User: The target is a diguanylate cyclase domain-containing protein from Carnobacterium maltaromaticum.

Target sequence: IIRGVRRCPSLVINSGNSGYKEDAQVFMSTSRRFNLPVTMVVIQVKHWNELQRMLSEDQISAVIGRVTSTMKQAIRDNDILYVLERENLTWGLLLFTDQAGARVVTERIKEFFEESISDFSAKNQVQIEIKSGAAEYVQETIKSPYDFVEAAIKELEYDV

Starting minibinder: MDFEEYFKDFSDEETAEILSLMIEDLKEFAKEGIIKSKEDLISQRRRAAKIYASVFRIKKKMNQ

Structure prediction before any mutation:
């Protein structure tokens, strides 16, 4: 067998919680029970595969650490940061807000990240940006945690 | 488990309601075969306490 697995699984695992499916079910059922808006937010690094080819393992770990710390800085104490089980590295948030309120959070994350990464980007002469997608829970079309994540992933296509 | 810290600002009635919701979650998880280990369950229940605390704070604001 030929090895294609990347080396840094412990840092990726420790960047957030892996149990989003259970928690998403709680958010979705709570939304229905109390008539509260819930939004899923996903975050990815733009051009991640290209960056992985350009940067060393240590530099990649630094980028992951900067995204993780930025998100933790931007969210409230009771908010939970997730790492989603996806082909591409993806962070997730579940928020009791509508899509507009989620956009305020994602804009804050992008601003904090730009400030956090600027010296790294200048030193290494590389532009590193994050993209986000947000989908509000809609009972009629979102039937599972998988559907919820996929709806948010689709919104990544519109991040310019 | 930091149960008392999450719910210190809630009445006994609110706390009982949250606990009932947390028990209903466990019944659903058992039906779906979701629970993989005691450690995963404990970790998930701590997260659920945060989630329900957030919900009930929102509900309190809506009643003001």
């Amino acid at each position: 067998i030929i090895r294609g697995v990347r080396r840094c699984p412990s840092l990726v695992i420790n960047s957030g919680n892996s149990g989003y499916k259970e928690d998403a079910q709680v958010f979705m059922s709570t939304s229905r029970r109390f008539n509260l808006p819930v939004t899923m937010v996903v975050i990815q690094v733009k051009h991640w595969n290209e960056l992985q080819r350009m940067l060393s393992e240590d530099q990649i770990s630094a980028v992951i650490g900067r995204v993780t710390s930025t998100m933790k800085q931007a969210i409230r104490d009771n908010d939970i940061l997730y790492v989603l089980e996806r082909e591409n590295l993806t962070w997730g948030l579940l928020l009791f807000t509508d899509q507009a309120g989620a956009r305020v959070v994602t804009e804050r994350i992008k601003e904090f990240f730009e400030e956090s990464i600027s010296d790294f980007s200048a030193k290494n002469q590389v532009q590193i940006e994050i993209k986000s997608g947000a989908a509000e829970y809609v009972q009629e079309t979102i039937k599972s945690p998988y559907d919820f994540v996929e709806a948010a992933i689709k919104e990544l296509e519109y991040d310019v | 488990m930091d149960f008392e810290e999450y719910f210190k600002d809630f009445s006994d009635e609110e706390t009982a309601e949250i606990l009932s919701l947390m028990i209903e979650d466990l019944k659903e998880f058992a039906k779906e075969g979701i629970i993989k280990s005691k450690e995963d369950l404990i970790s998930q229940r701590r997260r659920a306490a945060k989630i329900y605390a957030s919900v009930f704070r929102i509900k309190k604001k809506m009643n003001q």

Advisor: All structures and binding outcomes here are computed, not measured.

User: The first trial is E32N/I34K/R47Q. Binder Glu32 grazes target Gln25, Ile34 rests on target Glu22, and Arg47 lies against target Asn17 and Ile80 while forming a salt bridge with Asp23. Could these changes cost the binder some of its grip?

Advisor: Yes, the predicted grip loosens greatly, and no reliable bound pose emerges. Neutral glutamine cannot keep the salt bridge, a plausible cause, though the changes aren't separated. The starting design remains the running best.

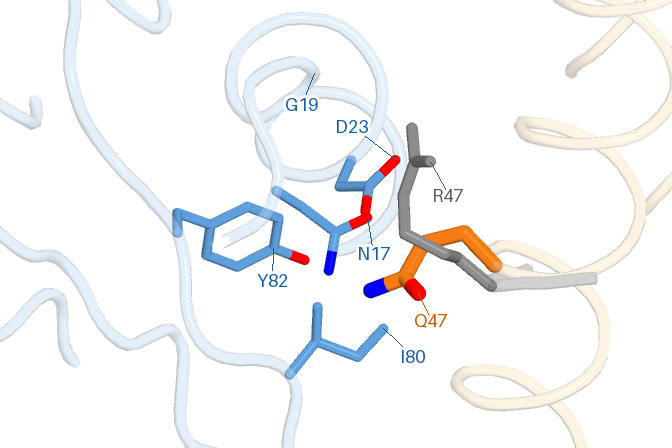
R47Q laid onto the earlier pose, with the old side chain gray, the new one orange, and target residues including Asn17, Asp23 and Ile80 blue. Dashes in these pictures mark polar contacts in a single prediction; the text goes by what most predictions agree on, which may be fewer bonds.

User: I51W replaces a binder isoleucine nestled among target Asp23, Val26, Phe27, Ile80 and Phe96. Is this variant worse at binding than the running best?

Advisor: Yes, it is predicted to be far worse, with no dependable placement on the target. Isoleucine probably fills this mostly hydrophobic pocket already, leaving too little room for tryptophan's double ring.

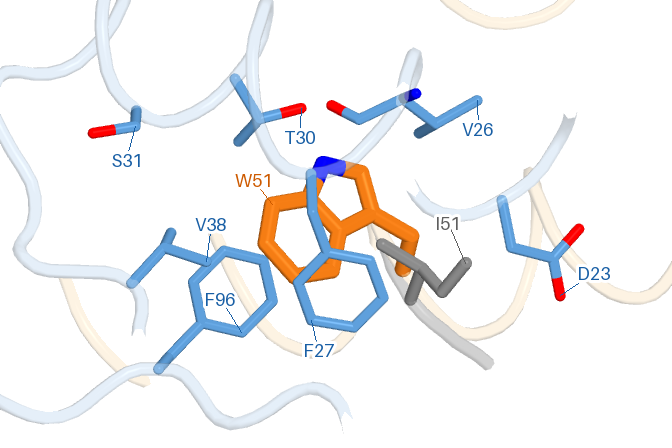
I51W overlaid on the earlier pose, near target Val26, Phe27 and Phe96.

User: R47Y changes only the binder arginine that pairs with target Asp23. Tell me whether it leaves binding better or worse than the running best.

Advisor: Much worse, by prediction, and the binder finds no clear pose. Tyrosine offers bulk and a hydroxyl but no positive charge, which suggests that arginine's charge and flexible reach matter here.

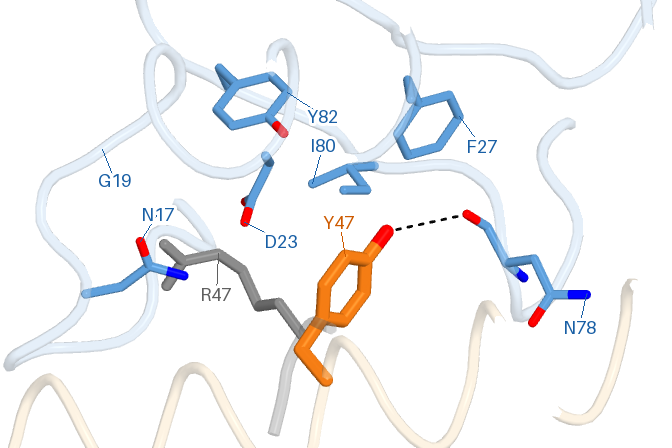
R47Y beside target Asn17, Asp23 and Ile80.

User: In L21Y/D25Y/R47L, the original Leu21 leans on target Arg33 and Phe34, Asp25 brushes target Val26, and Arg47 pairs with target Asp23. Relative to the running best, is this a tighter or a looser binder?

Advisor: Far looser as modelled, without a trustworthy pose. Losing the arginine's charge could be enough to explain that, so neither tyrosine can be judged.

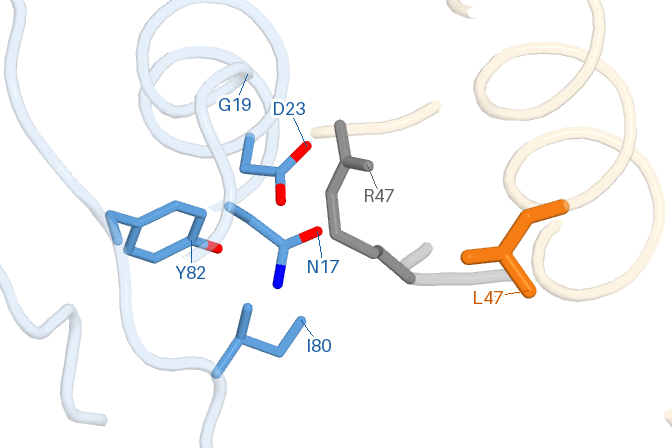
R47L placed on the earlier pose, with target Asn17, Asp23 and Ile80.

User: R47Y/K50D/I51L alters that arginine, the pocket residue Ile51, and binder Lys50, which skims target Asp77, Asn78 and Ile80. I'm worried it might wreck binding. Should I be?

Advisor: Yes, binding is predicted to worsen sharply, and the pose is unresolved. R47Y is already damaging alone. An aspartate near target Asp77 might add repulsion, while leucine's suitability at position 51 stays unknown.

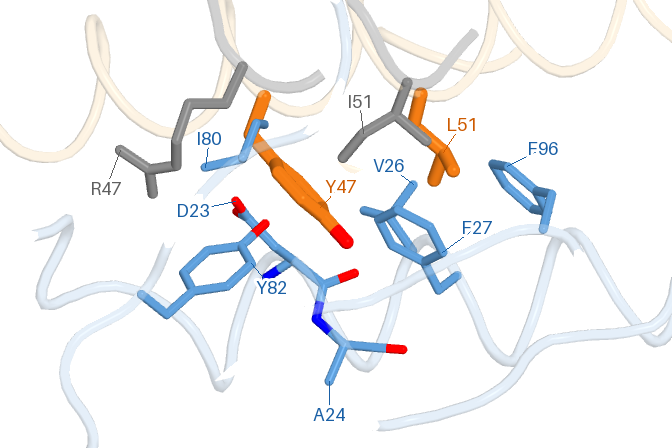
R47Y and I51L superimposed on the earlier pose, near target Asp23, Phe27 and Phe96.

User: E17A shortens a binder glutamate that only just reaches target Phe34. Describe the predicted binding consequence.

Advisor: Decline. It is a large one, leaving no credible pose, and such a faint contact doesn't explain it.

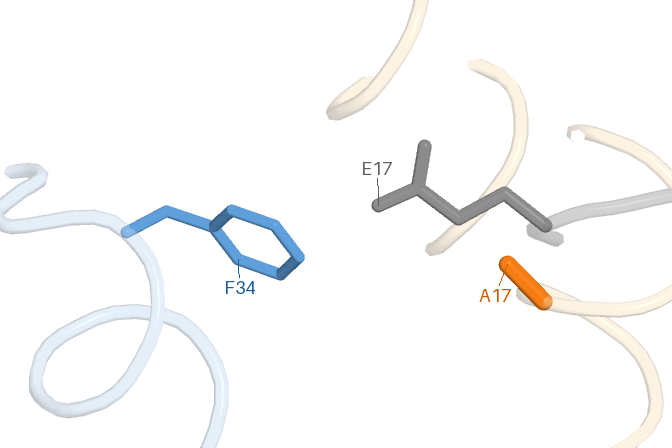
E17A next to target Phe34.

User: R47T/Y52I/I58W replaces the binder's salt-bridging Arg47, its Tyr52 on target Val26, and its Ile58 on target Leu36 and Phe96. Could this cost some grip?

Advisor: Yes, the modelled grip loosens, and the binder shifts. Thr47 touches target Asp23 without a salt bridge, Ile52 grazes target Thr30 and Arg33, and Trp58 lies on target Cys8 and Leu11. Binder Glu24 and Asp25 gain salt bridges to target Arg33, but Phe29 and Ile34 leave target Glu22. The new contacts apparently don't repay the lost ones.

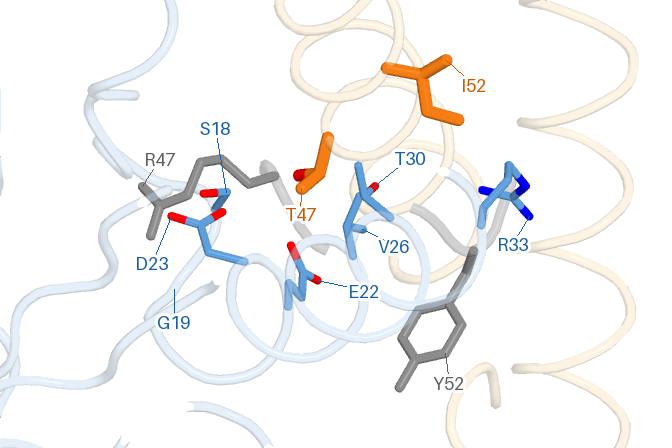
R47T and Y52I with target Asp23, Val26, Thr30 and Arg33.

User: I58A/M62L changes binder Ile58, against target Leu36 and Phe96, and binder Met62, which brushes that same leucine. Is this variant worse at binding than the running best?

Advisor: Yes, far worse in the prediction, with no settled pose. Alanine is probably too short to cover that hydrophobic patch, although M62L may contribute.

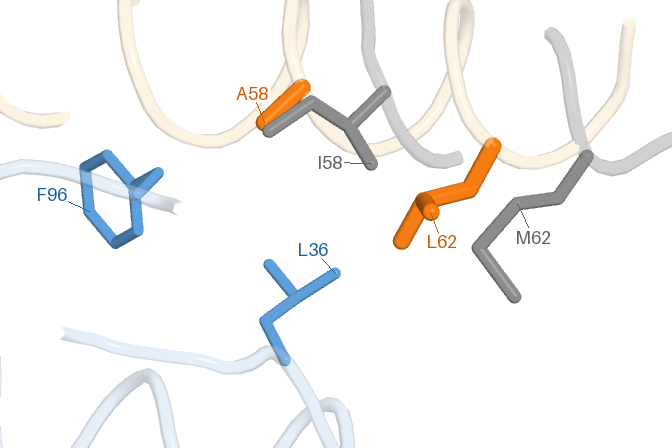
I58A and M62L beside target Leu36 and Phe96.

User: V55P sits in the binder's third helix, where valine contacts target Thr30, Phe34, Leu36 and Phe96. Tell me whether it binds better or worse than the running best.

Advisor: Predicted binding is much worse, and no convincing complex forms. Proline lacks the backbone hydrogen needed for helical hydrogen bonding, so it likely distorts the helix carrying most of the interface.

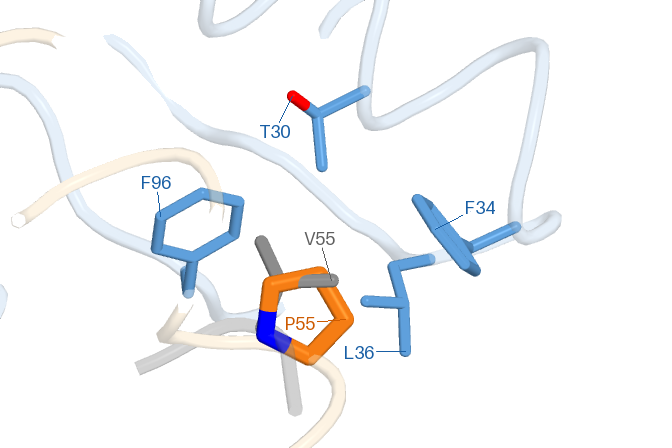
V55P among target Thr30, Phe34, Leu36 and Phe96.

User: L21V changes the second-helix leucine that rests on target Arg33 and Phe34. Relative to the running best, is it tighter or looser?

Advisor: Much looser, as computed, with no reliable pose. Valine may fall short of those target side chains, and its branching near the backbone suits helices less well.

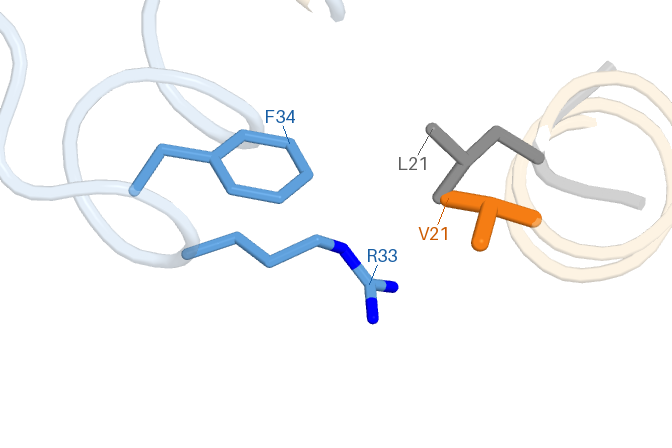
L21V facing target Arg33 and Phe34.

User: Next is Q44R/F56H/K59Y. Binder Gln44 touches target Glu22 and hydrogen-bonds to Asp23, while binder Lys59 and, faintly, Phe56 meet target Phe34. Should I worry about binding?

Advisor: Yes, it is expected to worsen greatly, and the pose is uncertain. Arginine near acidic residues looks attractive, but any benefit may be outweighed by disturbed packing around target Phe34. No single change can be blamed.

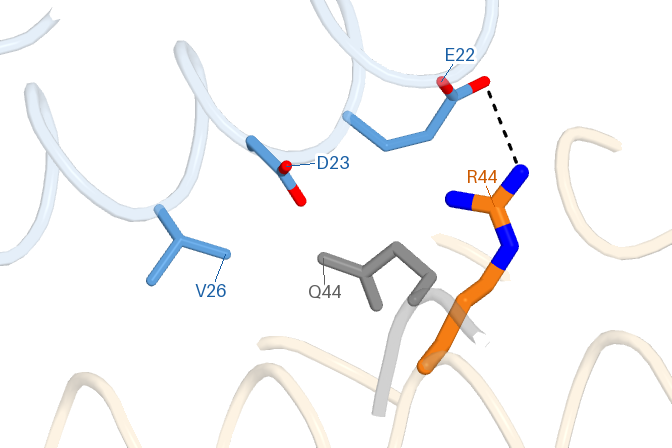
Q44R near target Glu22, Asp23 and Val26.

User: E17L/Y52E/V55I replaces Glu17 at the edge of target Phe34, Tyr52 on target Val26, and Val55 amid target Thr30, Phe34, Leu36 and Phe96. What is the predicted consequence?

Advisor: Decline. The drop is steep, with no clear bound arrangement. Glutamate may suit the hydrophobic surface poorly, isoleucine may crowd it, and position 17 is already known to be sensitive. The starting design is still the running best.

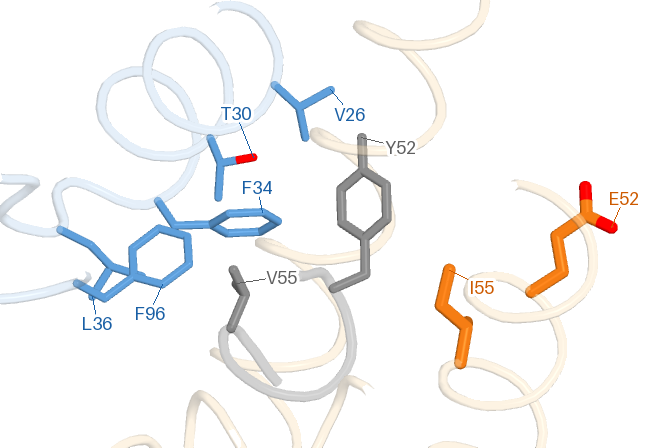
V55I and Y52E laid onto the earlier pose, with target Val26, Thr30, Phe34 and Phe96.

User: V55A trims that same binder valine facing target Thr30, Phe34, Leu36 and Phe96. Could it cost the binder some grip?

Advisor: No, the predicted grip tightens, and V55A is carried forward. Alanine keeps those contacts except Leu36. Binder Glu24 and Asp25 gain salt bridges to target Arg33, and Asp25 hydrogen-bonds to target Ser29. In exchange, binder Phe29 leaves target Glu22, Arg47 leaves target Asn17, and Gln44 loses its hydrogen bond to target Asp23. A small, helix-friendly residue seems to let the binder settle differently.

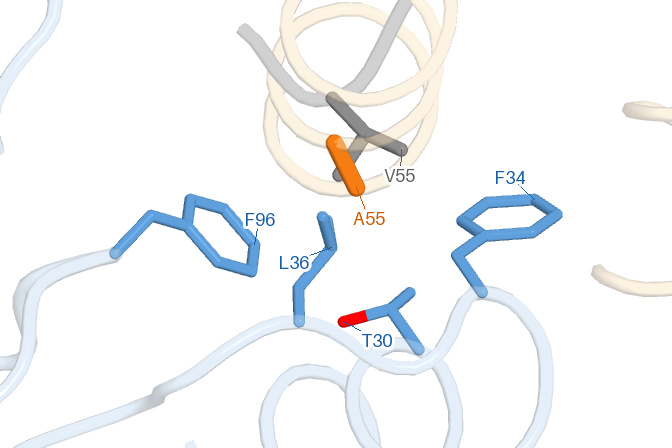
V55A with target Thr30, Phe34, Leu36 and Phe96.

User: A55Y/K59L changes the new Ala55, on target Thr30, Phe34 and Phe96, and binder Lys59, also on Phe34. Is this worse at binding than the running best?

Advisor: Yes, far worse by prediction, with no dependable pose. Tyrosine probably overfills a space that suits alanine, though K59L could share the blame.

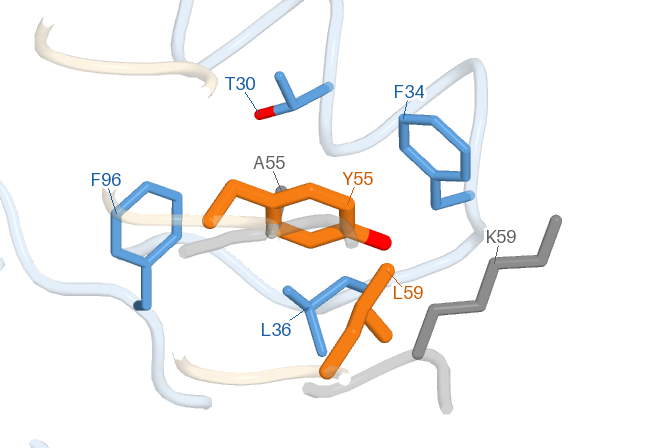
A55Y and K59L near target Thr30, Phe34 and Phe96.

User: L21Y/Q44M replaces binder Leu21, against target Arg33 and Phe34, and binder Gln44, against target Glu22. Tell me whether binding ends up better or worse than the running best.

Advisor: Better, as modelled, so both changes join V55A. Each new residue keeps its predecessor's partners, although binder Lys50 loses a hydrogen bond to the backbone of target Asn78, and Ser54 leaves target Phe96. Tyrosine may offer a broader packing face, and methionine may fit along the glutamate's carbon chain. Either could account for the gain.

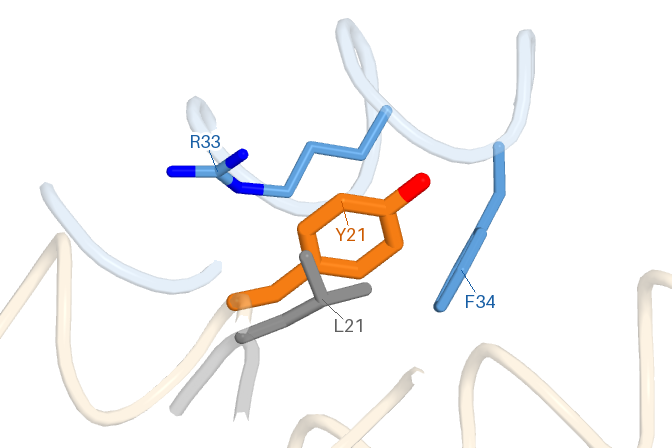
L21Y beside target Arg33 and Phe34.

User: Consider E5K/K50R/Y52R. Binder Glu5 has no lasting target contact, and Lys50 grazes target Asp77. Tyr52 now spans target Val26, Thr30, Arg33 and Phe34, hydrogen-bonding to Arg33. Is this variant tighter or looser than the running best?

Advisor: Looser in the prediction, so it is dropped. Arg50 forms a salt bridge with target Asp23. Arg52 hydrogen-bonds to target Ser29 and Thr30 and touches Phe34, but gives up Val26 and Arg33, while binder Asp25 loses its bond to Ser29. The new polar links may not replace the aromatic ring's packing, though Y52R isn't isolated.

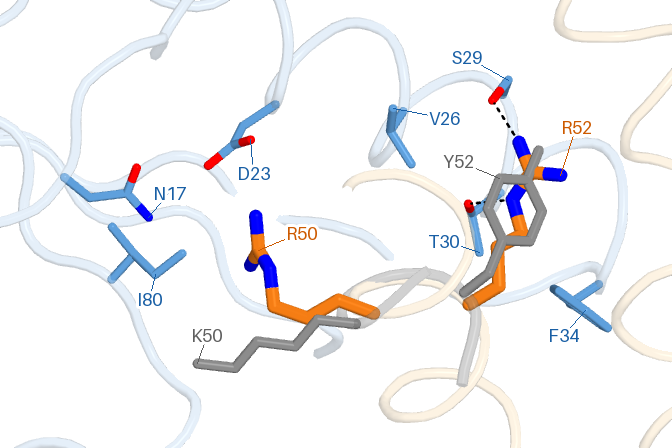
Y52R and K50R with target Asp23, Ser29, Thr30 and Phe34.

User: In S37T/A48T/M62K, the binder's loop residue Ser37 makes no stable target contact, Ala48 sits on target Val26, and Met62 skims target Leu36. I'm worried this might wreck binding. Should I be?

Advisor: No, it is predicted to enhance binding, and this becomes the running best. Thr48 stays on target Val26, Thr37 remains unengaged, and Lys62 still only skims target Leu36. Binder Arg47 gains a hydrogen bond to the backbone of target Gly19. Threonine may fit more snugly at position 48, but the credit belongs to the set.

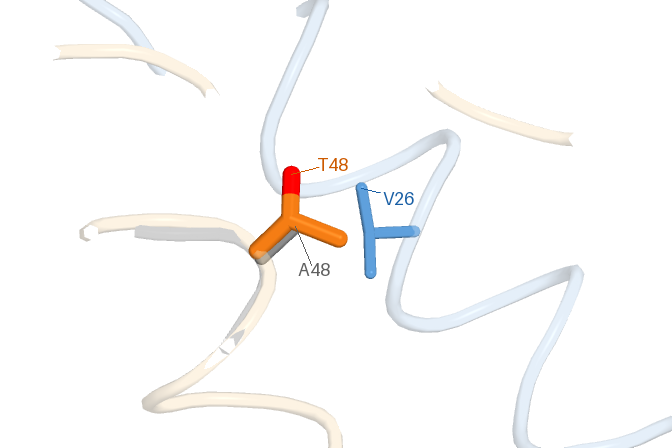
A48T against target Val26.

User: F29L/A55F/F56Y changes binder Phe29 on target Glu22, Gln25 and Val26, binder Ala55 on target Thr30, Phe34 and Phe96, and binder Phe56 on target Phe34. Describe the predicted consequence.

Advisor: Decline. It is large, so the running best stands. Phe55 additionally reaches target Ser31, Leu36 and Val38, Tyr56 stays on target Phe34, and Leu29 keeps only target Gln25. Binder Ser54 gains a hydrogen bond to target Asn78, but Arg47 loses its bond to target Gly19, and Tyr52 no longer rests against target Arg33. Bulk at position 55 may disturb the surrounding fit, and the smaller residue at 29 may also hurt.

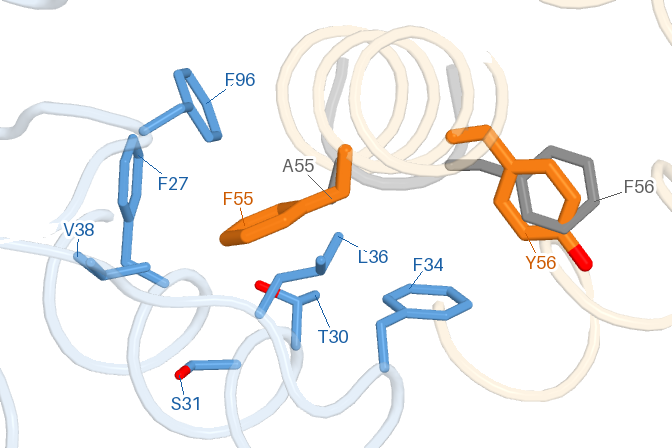
A55F and F56Y among target Thr30, Phe34, Leu36 and Phe96.

User: Which design is best overall?

Advisor: The one carrying L21Y/S37T/Q44M/A48T/V55A/M62K. It is predicted to bind far better than the start, with a confidently modelled interface.

Its sequence: MDFEEYFKDFSDEETAEILSYMIEDLKEFAKEGIIKTKEDLISMRRRTAKIYASAFRIKKKKNQ

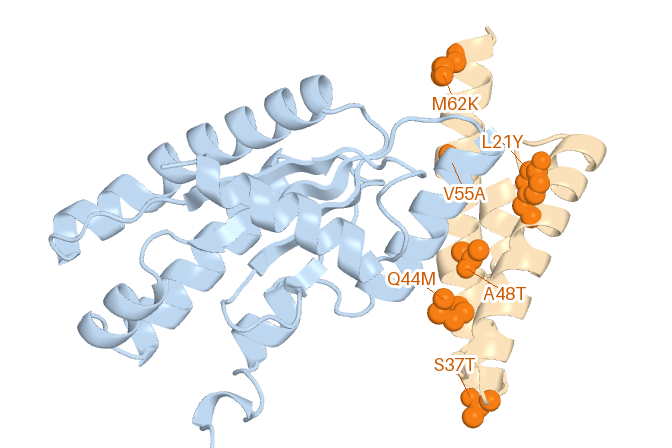
The whole final complex, with the target pale blue, the binder pale orange, and side chains that differ from the start as orange spheres.

User: What does this target want from a binder?

Advisor: The predictions favor a helix covering the target's largely hydrophobic patch of Val26, Phe27, Thr30, Phe34, Leu36 and Phe96. On the binder, that means medium aliphatic side chains at Ile51 and Ile58, an aromatic at Tyr52, and a small residue at Ala55. Binder Tyr21, Phe56 and Lys59 surround target Phe34, while Phe29 and Thr48 cover target Val26, and Ile34 and Met44 meet target Glu22.

They also favor complementary charges on either side of the patch: binder Arg47 for target Asp23, and binder Glu24 and Asp25 for target Arg33.

Single changes argue against tyrosine at 47, tryptophan at 51, proline at 55, valine at 21 and, for unclear reasons, alanine at 17. Combined changes suggest, less directly, avoiding any other replacement of Arg47, the loss of the ring at 52, a very short side chain at 58, and bulky residues at 55.